Student: The target is a YceI family protein from Echinicola, possibly a single domain of it.

Target sequence: MFKLLAFIGVLLLPIKPKEPKIIMWHILEESELGIAGTTNVNSYYCMSDNYFGDDKIYERYSSDGNISWSGKIKVPASSFDCANNIMTKDFQTTIKADQHPYIGMEFLHLEKVHGMGNVISGEAIVTLVQVHKKIKIDCEIQKTDDGVLKLEGSHSFLFSDFGLEAPRKFFGAIKVKDSVTVEFKLFLKSESSNNTKGNLL

Starting minibinder: DDDDDDDDDDRSRSRRERQLKYQNKNKKNAREFVREKFRELSAYADPGDRKFIREIMREMIEYLNLDDDLMDELEDEDRRRRR

In silico complex, binder last:
Amino acid sequence: MFKLLAFIGVLLLPIKPKEPKIIMWHILEESELGIAGTTNVNSYYCMSDNYFGDDKIYERYSSDGNISWSGKIKVPASSFDCANNIMTKDFQTTIKADQHPYIGMEFLHLEKVHGMGNVISGEAIVTLVQVHKKIKIDCEIQKTDDGVLKLEGSHSFLFSDFGLEAPRKFFGAIKVKDSVTVEFKLFLKSESSNNTKGNLL
Amino acid sequence: DDDDDDDDDDRSRSRRERQLKYQNKNKKNAREFVREKFRELSAYADPGDRKFIREIMREMIEYLNLDDDLMDELEDEDRRRRR
Repeated sequence: MFKLLAFIGVLLLPIKPKEPKIIMWHILEESELGIAGTTNVNSYYCMSDNYFGDDKIYERYSSDGNISWSGKIKVPASSFDCANNIMTKDFQTTIKADQHPYIGMEFLHLEKVHGMGNVISGEAIVTLVQVHKKIKIDCEIQKTDDGVLKLEGSHSFLFSDFGLEAPRKFFGAIKVKDSVTVEFKLFLKSESSNNTKGNLL
Repeated sequence: DDDDDDDDDDRSRSRRERQLKYQNKNKKNAREFVREKFRELSAYADPGDRKFIREIMREMIEYLNLDDDLMDELEDEDRRRRR
């Protein structure tokens, strides 16, 4: 009876853990967030002029060689400007900025898409009016001059997804459409490198 | 030299230019929409309503990010029609 039953005992050798590497990225002031939409008549773009928060984006190197990004961002709802006072006030009312002063996005775990060098993808949570929406998002990530990292992406929503009502203006002559696209361009700069910052979680 | 100051200024300009370019989509259709609404309101207006109609149209022009020259155009057209 030919039997090669080499029962190779699975040796549970301790695998030396790879040193964790975490890079903490600060969000620079020139970062922009925008909301693009349409009415039955025109297109509009409301944007936050400058970022003044203290949020961080974390870049992690895992033991399997994957690189991931995560972090929480919030901006004042009142920081959005639609290029004219009438639409700006209307937008602020529509998103209930007085009652809910922050718009938030949390990148849960974004990873590089294999074979698509600049693209990272994963899940994020968008928070508006205390409504949390989990989304799948694709972003582009690039290093620019002077060591700045640029992270940009977009995602489409409905105002009604957040229990908000797109406004009607001038006795219904102008109707804001329910569909909007959130666009972001974050400029990131690292602190002094510290390969042992794993305990800053 | 401080490259950050130059870069920041260029980036801020780029954001403003993007906002304007995006908002100018369909500008011709938006101007024609305003002309049609002005003609509708003016066709049924009493003489005492003219100031009210002007204010509504001015607000609509601002809301749609259109130039104030459109208001002058509308008033010139209205003046010619009434002779």

Tutor: The structures and effects we discuss are all model predictions, untested by experiment.

Student: What is predicted for binding when the first trial gives the binder Q19L, E62I and N65K?

Tutor: Decline, a large one. No reliable pose emerges. Originally, binder Gln19 hydrogen-bonds to the backbone of target Tyr45 and Asp81, while binder Glu62 and Asn65 bond to the target's Asn84–Asn85 segment. Leucine and isoleucine side chains cannot hydrogen-bond, but no single substitution can be blamed.

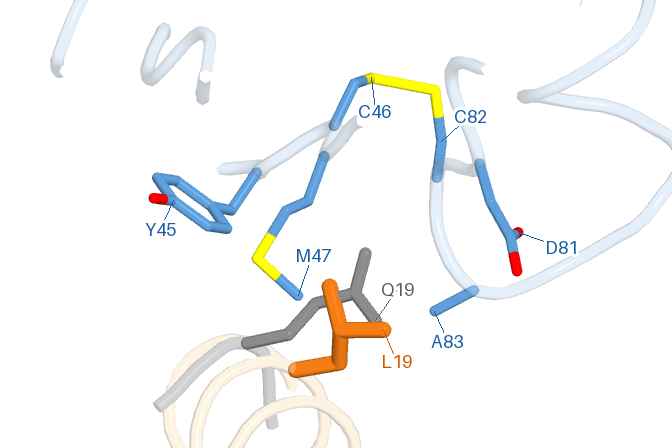
Q19L is shown near target Tyr45, Met47 and Asp81, with the old side chain gray, the new orange and target residues blue. Each close-up shows one of several predicted models, with close polar atoms joined by dashes; only those that persist from model to model count as bonds in the text.

Student: Do D3E, R58K, Y63W and L64F weaken the predicted interaction?

Tutor: Yes, they weaken it. Binder positions 3 and 58 make no lasting contact. In the second helix, Trp63 keeps tyrosine's hydrogen bond to target Asp90 and adds packing on target Thr39 and Val176. Phe64 meets the same target residues as leucine: Val41, Asn42 and Ile174. Adjacent bulky rings may crowd each other, though the contacts do not show it.

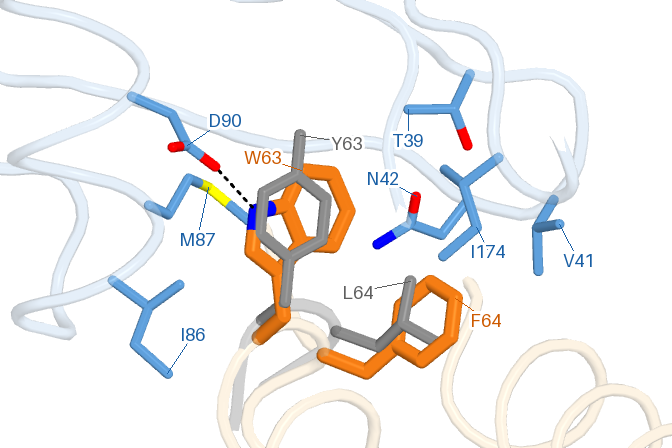
Y63W and L64F are shown with target Thr39, Val41, Asp90 and Ile174.

Student: My colleague expects D4S, R16F and E62H to bind more poorly than the incumbent. Is that true?

Tutor: Your colleague is right, by a wide predicted margin. Binder positions 4 and 16 contribute little contact before or after. His62 still reaches target Asn85 and Ile86 but loses Glu62's packing and backbone hydrogen bond with target Asn84, a plausible cost.

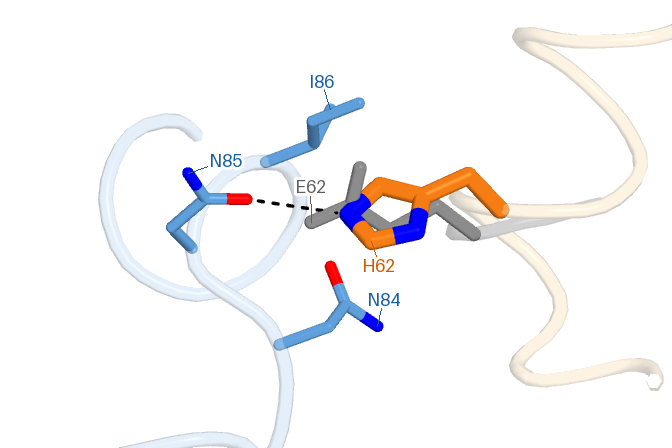
E62H is shown with target Asn84, Asn85 and Ile86.

Student: A verdict on the predicted effect of K25S, E62D, Y63Q and N65R?

Tutor: Decline, and steep. The model cannot place the binder confidently. Binder Tyr63 normally rests against target Ile86, Met87, Phe170 and Ile174, a greasy surface that glutamine probably covers poorly. Its neighbours at 62 and 65 change too, obscuring the cause.

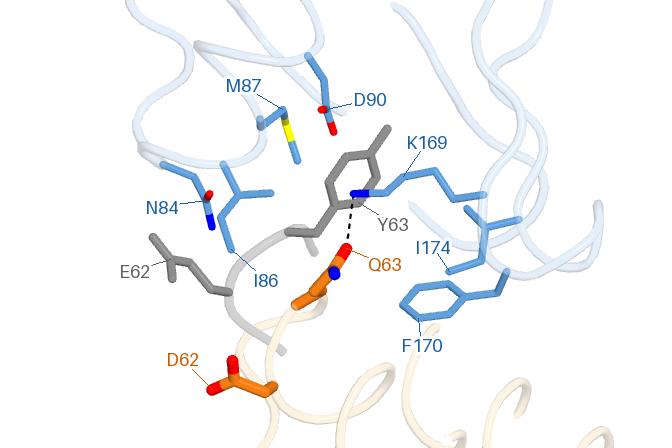
Y63Q and E62D are shown with target Asn84, Ile86, Met87 and Phe170.

Student: Do K25Q, E62Q and Y63K loosen the modelled complex?

Tutor: Yes, greatly, again leaving no dependable pose. Binder Lys25 only grazes target Ser43, so suspicion falls on the other substitutions. Lys63 would bring a charge to the hydrophobic patch in place of a ring.

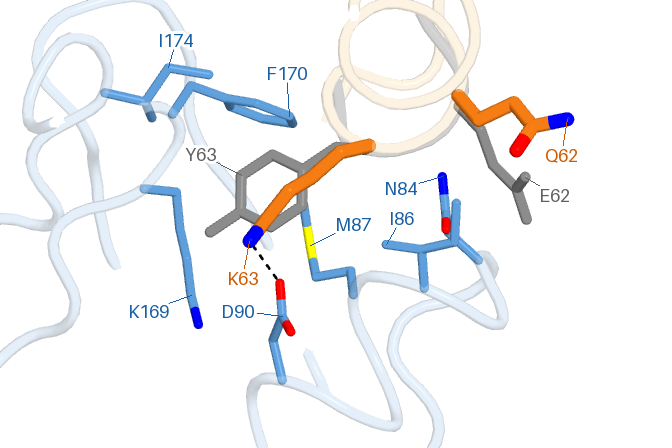
Y63K and E62Q are shown with target Ile86, Asp90, Phe170 and Ile174.

Student: Is my colleague right to expect poorer binding from K25S, K37R, E62D and L64M?

Tutor: Yes, predicted binding is far poorer. Binder positions 25 and 37 remain peripheral, and Met64 keeps leucine's partners. Asp62, a carbon shorter than glutamate, loses its hydrogen bonds and only brushes target Asn84 and Ile86. I infer that charge alone is insufficient there.

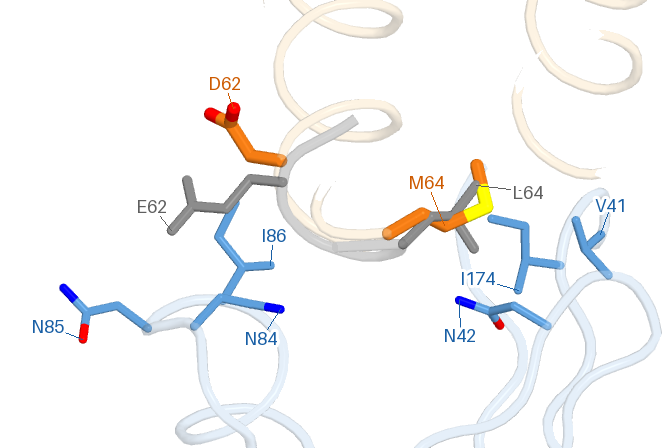
L64M and E62D are shown with target Val41, Asn84, Ile86 and Ile174.

Student: Sum up the prediction for Q23M, F33E, L64K and N65Q.

Tutor: Decline, a severe one. No credible pose remains. Binder Phe33 and Leu64 both lie against target Val41 and Ile174, where charges would probably be costly to bury. Methionine also cannot reproduce binder Gln23's hydrogen bonds to the backbone of target Tyr45 and Cys82.

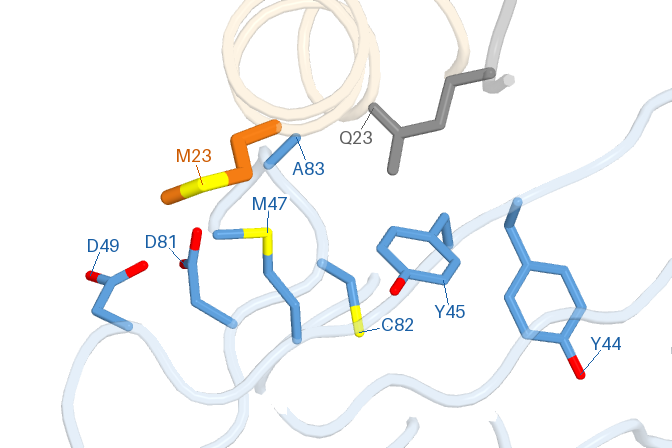
Q23M is shown, by superposition, with target Tyr45 and Cys82.

Student: Do Q19I, Y22R, I56V and E59D weaken predicted binding?

Tutor: No, it tightens, and this becomes the incumbent. In the binder's first helix, Ile19 exchanges hydrogen bonds for packing across target Tyr45, Met47, Asp81, Cys82 and Ala83. Arg22 covers less than tyrosine did, but keeps target Tyr45 and forms a salt bridge with target Glu183. In the second helix, Val56 packs against target Phe171, and Asp59 retains target Ile86 and Phe170. Binder Arg15 also pairs with target Asp49 and Asp81. Better packing and charge pairing may both help; the credit is shared.

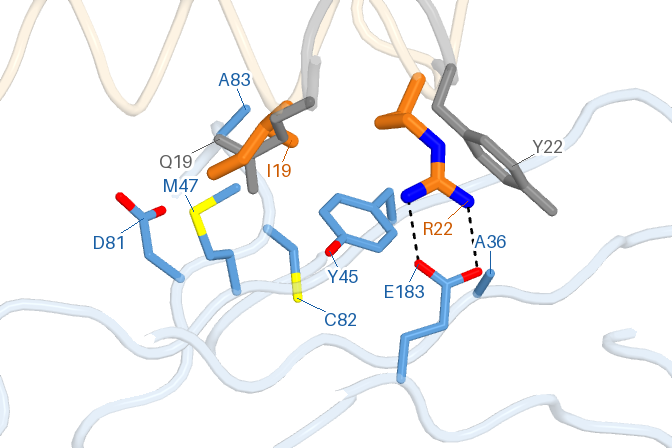
Q19I and Y22R are shown with target Tyr45, Met47, Ala83 and Glu183.

Student: My colleague thinks R18K, N26T and Y63W will bind more poorly than that. Your opinion?

Tutor: No, predicted binding is stronger, and these substitutions join the incumbent. Binder Lys18 keeps a salt bridge to target Glu32, giving up target Asp49. Thr26 packs on target Asn42 and bonds to the backbone of target Ser43, where asparagine had no steady contact. Trp63 again extends to target Thr39 and Val176. Since Y63W also appeared in a weaker variant, its companions or background evidently matter.

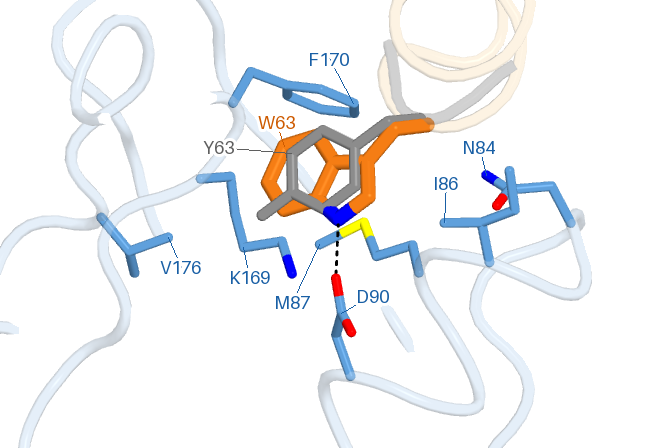
Y63W is shown with target Ile86, Met87, Asp90, Phe170 and Val176.

Student: A verdict on the predicted consequence of D8L, N24R and N29R?

Tutor: None, essentially, so the incumbent stays. Binder positions 8 and 24 have no stable partner, and Arg29 preserves asparagine's hydrogen bond to the backbone of target Val41.

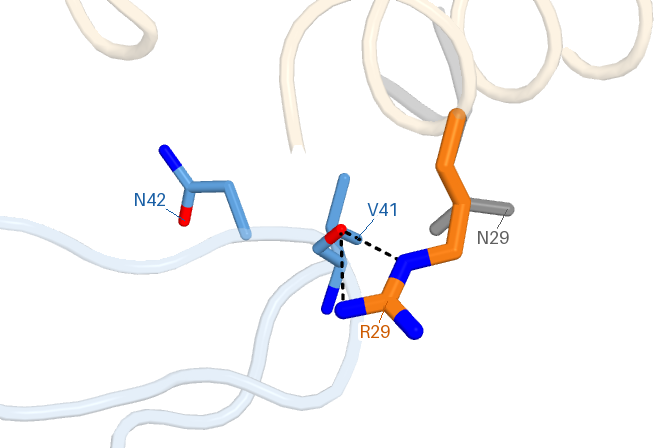
N29R is shown with target Val41 and Asn42.

Student: Do R11W, N29F, A30L and L64V weaken the computed interaction?

Tutor: Yes, sharply, and the pose becomes uncertain. The incumbent's Arg11 pairs with target Glu29 and bonds to the backbone of target Asp49; tryptophan removes that charge. Binder positions 29, 30 and 64 all adjoin target Val41, so reshaping them together may spoil the fit.

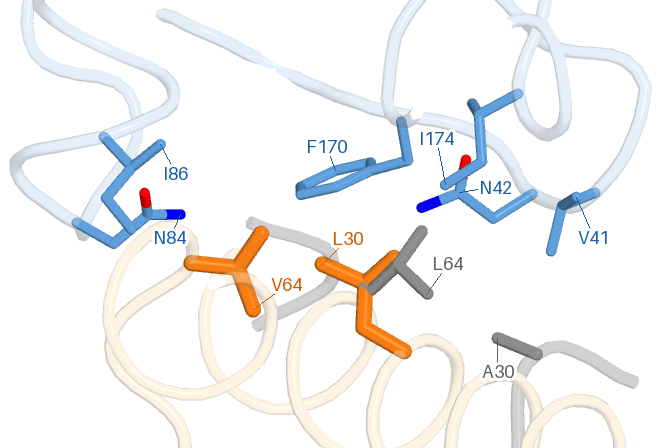
L64V and A30L are shown, by superposition, with target Val41, Asn42 and Ile174.

Student: My colleague expects R11E, R22S, M60L and N65P to fall below the incumbent. Do they?

Tutor: Yes, far below in predicted binding, with no trustworthy pose. Binder Glu11 would face like charge at target Glu29, and Ser22 cannot form the salt bridge to target Glu183. Proline removes binder Asn65's hydrogen bonding to target Cys82 and Asn84, while Leu60 alters a contact with target Phe170 and Ile174. Any could contribute.

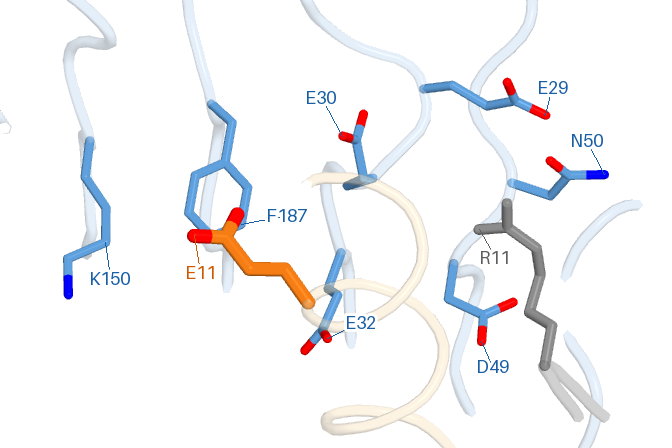
R11E is shown, by superposition, with target Glu29, Asp49 and Asn50.

Student: What is predicted for R11L, R22K, E62M and L64E?

Tutor: Decline, a large one. Binder Lys22 preserves the salt bridge, and Met62 keeps its backbone bond to target Asn84. But Leu11 loses target Glu29 and Asp49, and Glu64 loses target Val41 and Asn42, leaving an acid against target Ile174. Those look the likelier costs.

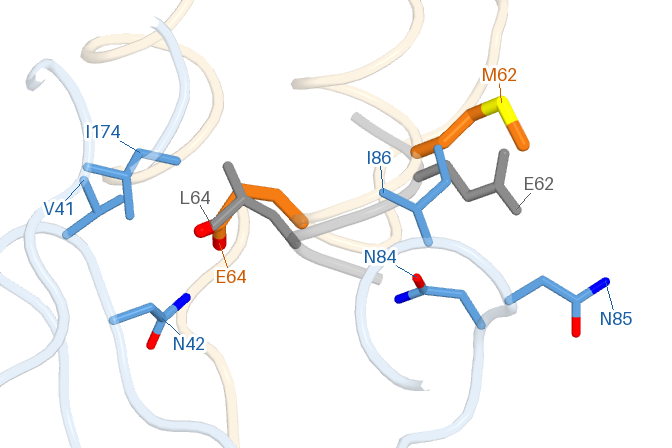
E62M and L64E are shown with target Val41, Asn84, Ile86 and Ile174.

Student: Do R11M, F33W, F52M and L64S weaken predicted binding?

Tutor: Yes, greatly. Binder Met11 has no steady partner, and Met52 scarcely reaches target Phe171, against which phenylalanine packed. Trp33 and Ser64 gain hydrogen bonds, with target Ala173 and Asn42 respectively, but both lose target Ile174. The new bonds apparently cannot offset the combined losses.

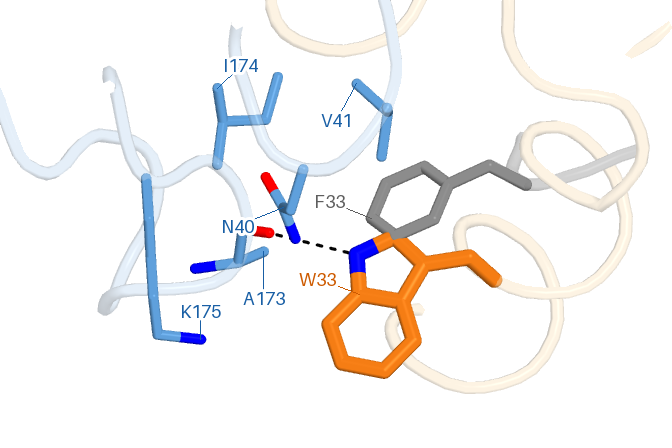
F33W is shown with target Val41, Ala173 and Ile174.

Student: Is my colleague right that D1N, D5L and E36K should bind more poorly than the incumbent?

Tutor: No, predicted binding is comparable, and the incumbent stays. None of these binder positions holds the target before or after, which probably explains the tolerance.

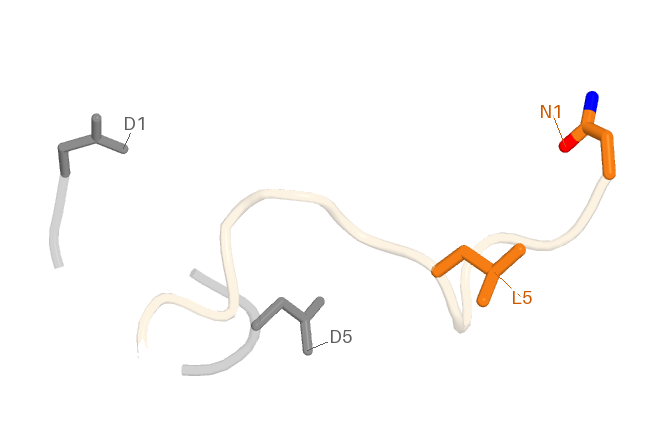
D1N and D5L are shown by superposition, with no target residue near enough to draw.

Student: Which design is best overall, then?

Tutor: The one carrying R18K, Q19I, Y22R, N26T, I56V, E59D and Y63W. It has a confidently modelled interface and is predicted to bind better than the starting design.

Final sequence: DDDDDDDDDDRSRSRREKILKRQNKTKKNAREFVREKFRELSAYADPGDRKFIREVMRDMIEWLNLDDDLMDELEDEDRRRRR

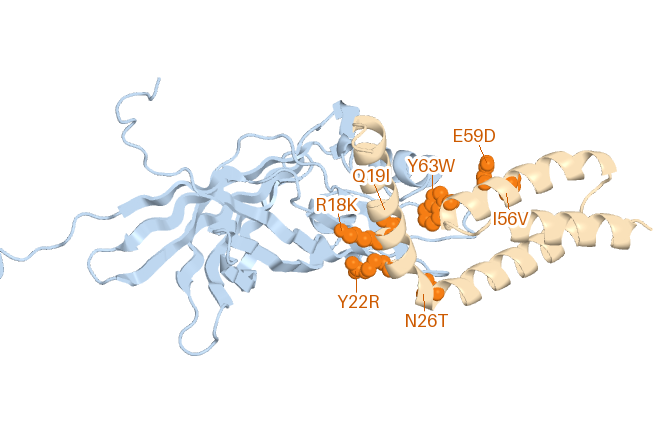
The whole final complex has the target pale blue, the binder pale orange and side chains differing from the start as orange spheres.

Student: What does this target want from a binder?

Tutor: Along the binder's first helix, the predictions favor positive side chains at 11, 15, 18 and 22, facing target Glu29, Asp49, Asp81, Glu32 and Glu183. They favor isoleucine at 19 against target Tyr45 and Met47, and hydrogen-bonding side chains at 23, 26 and 29 along the backbone of target Val41 to Ser43.

They also favor hydrophobic cover: binder Phe33 and Leu64 on target Val41 and Ile174, Phe52 and Val56 on target Phe171, Met60 on target Phe170, and a large aromatic at 63 that can bond to target Asp90. Binder Glu62 and Asn65 suit the edge around target Asn84.

Avoid charges in that hydrophobic patch, and be wary of replacing binder Arg11, Glu62, Leu64 or Asn65. Every variant doing so is predicted to bind worse, although each carries other substitutions, so these individual preferences remain inferences.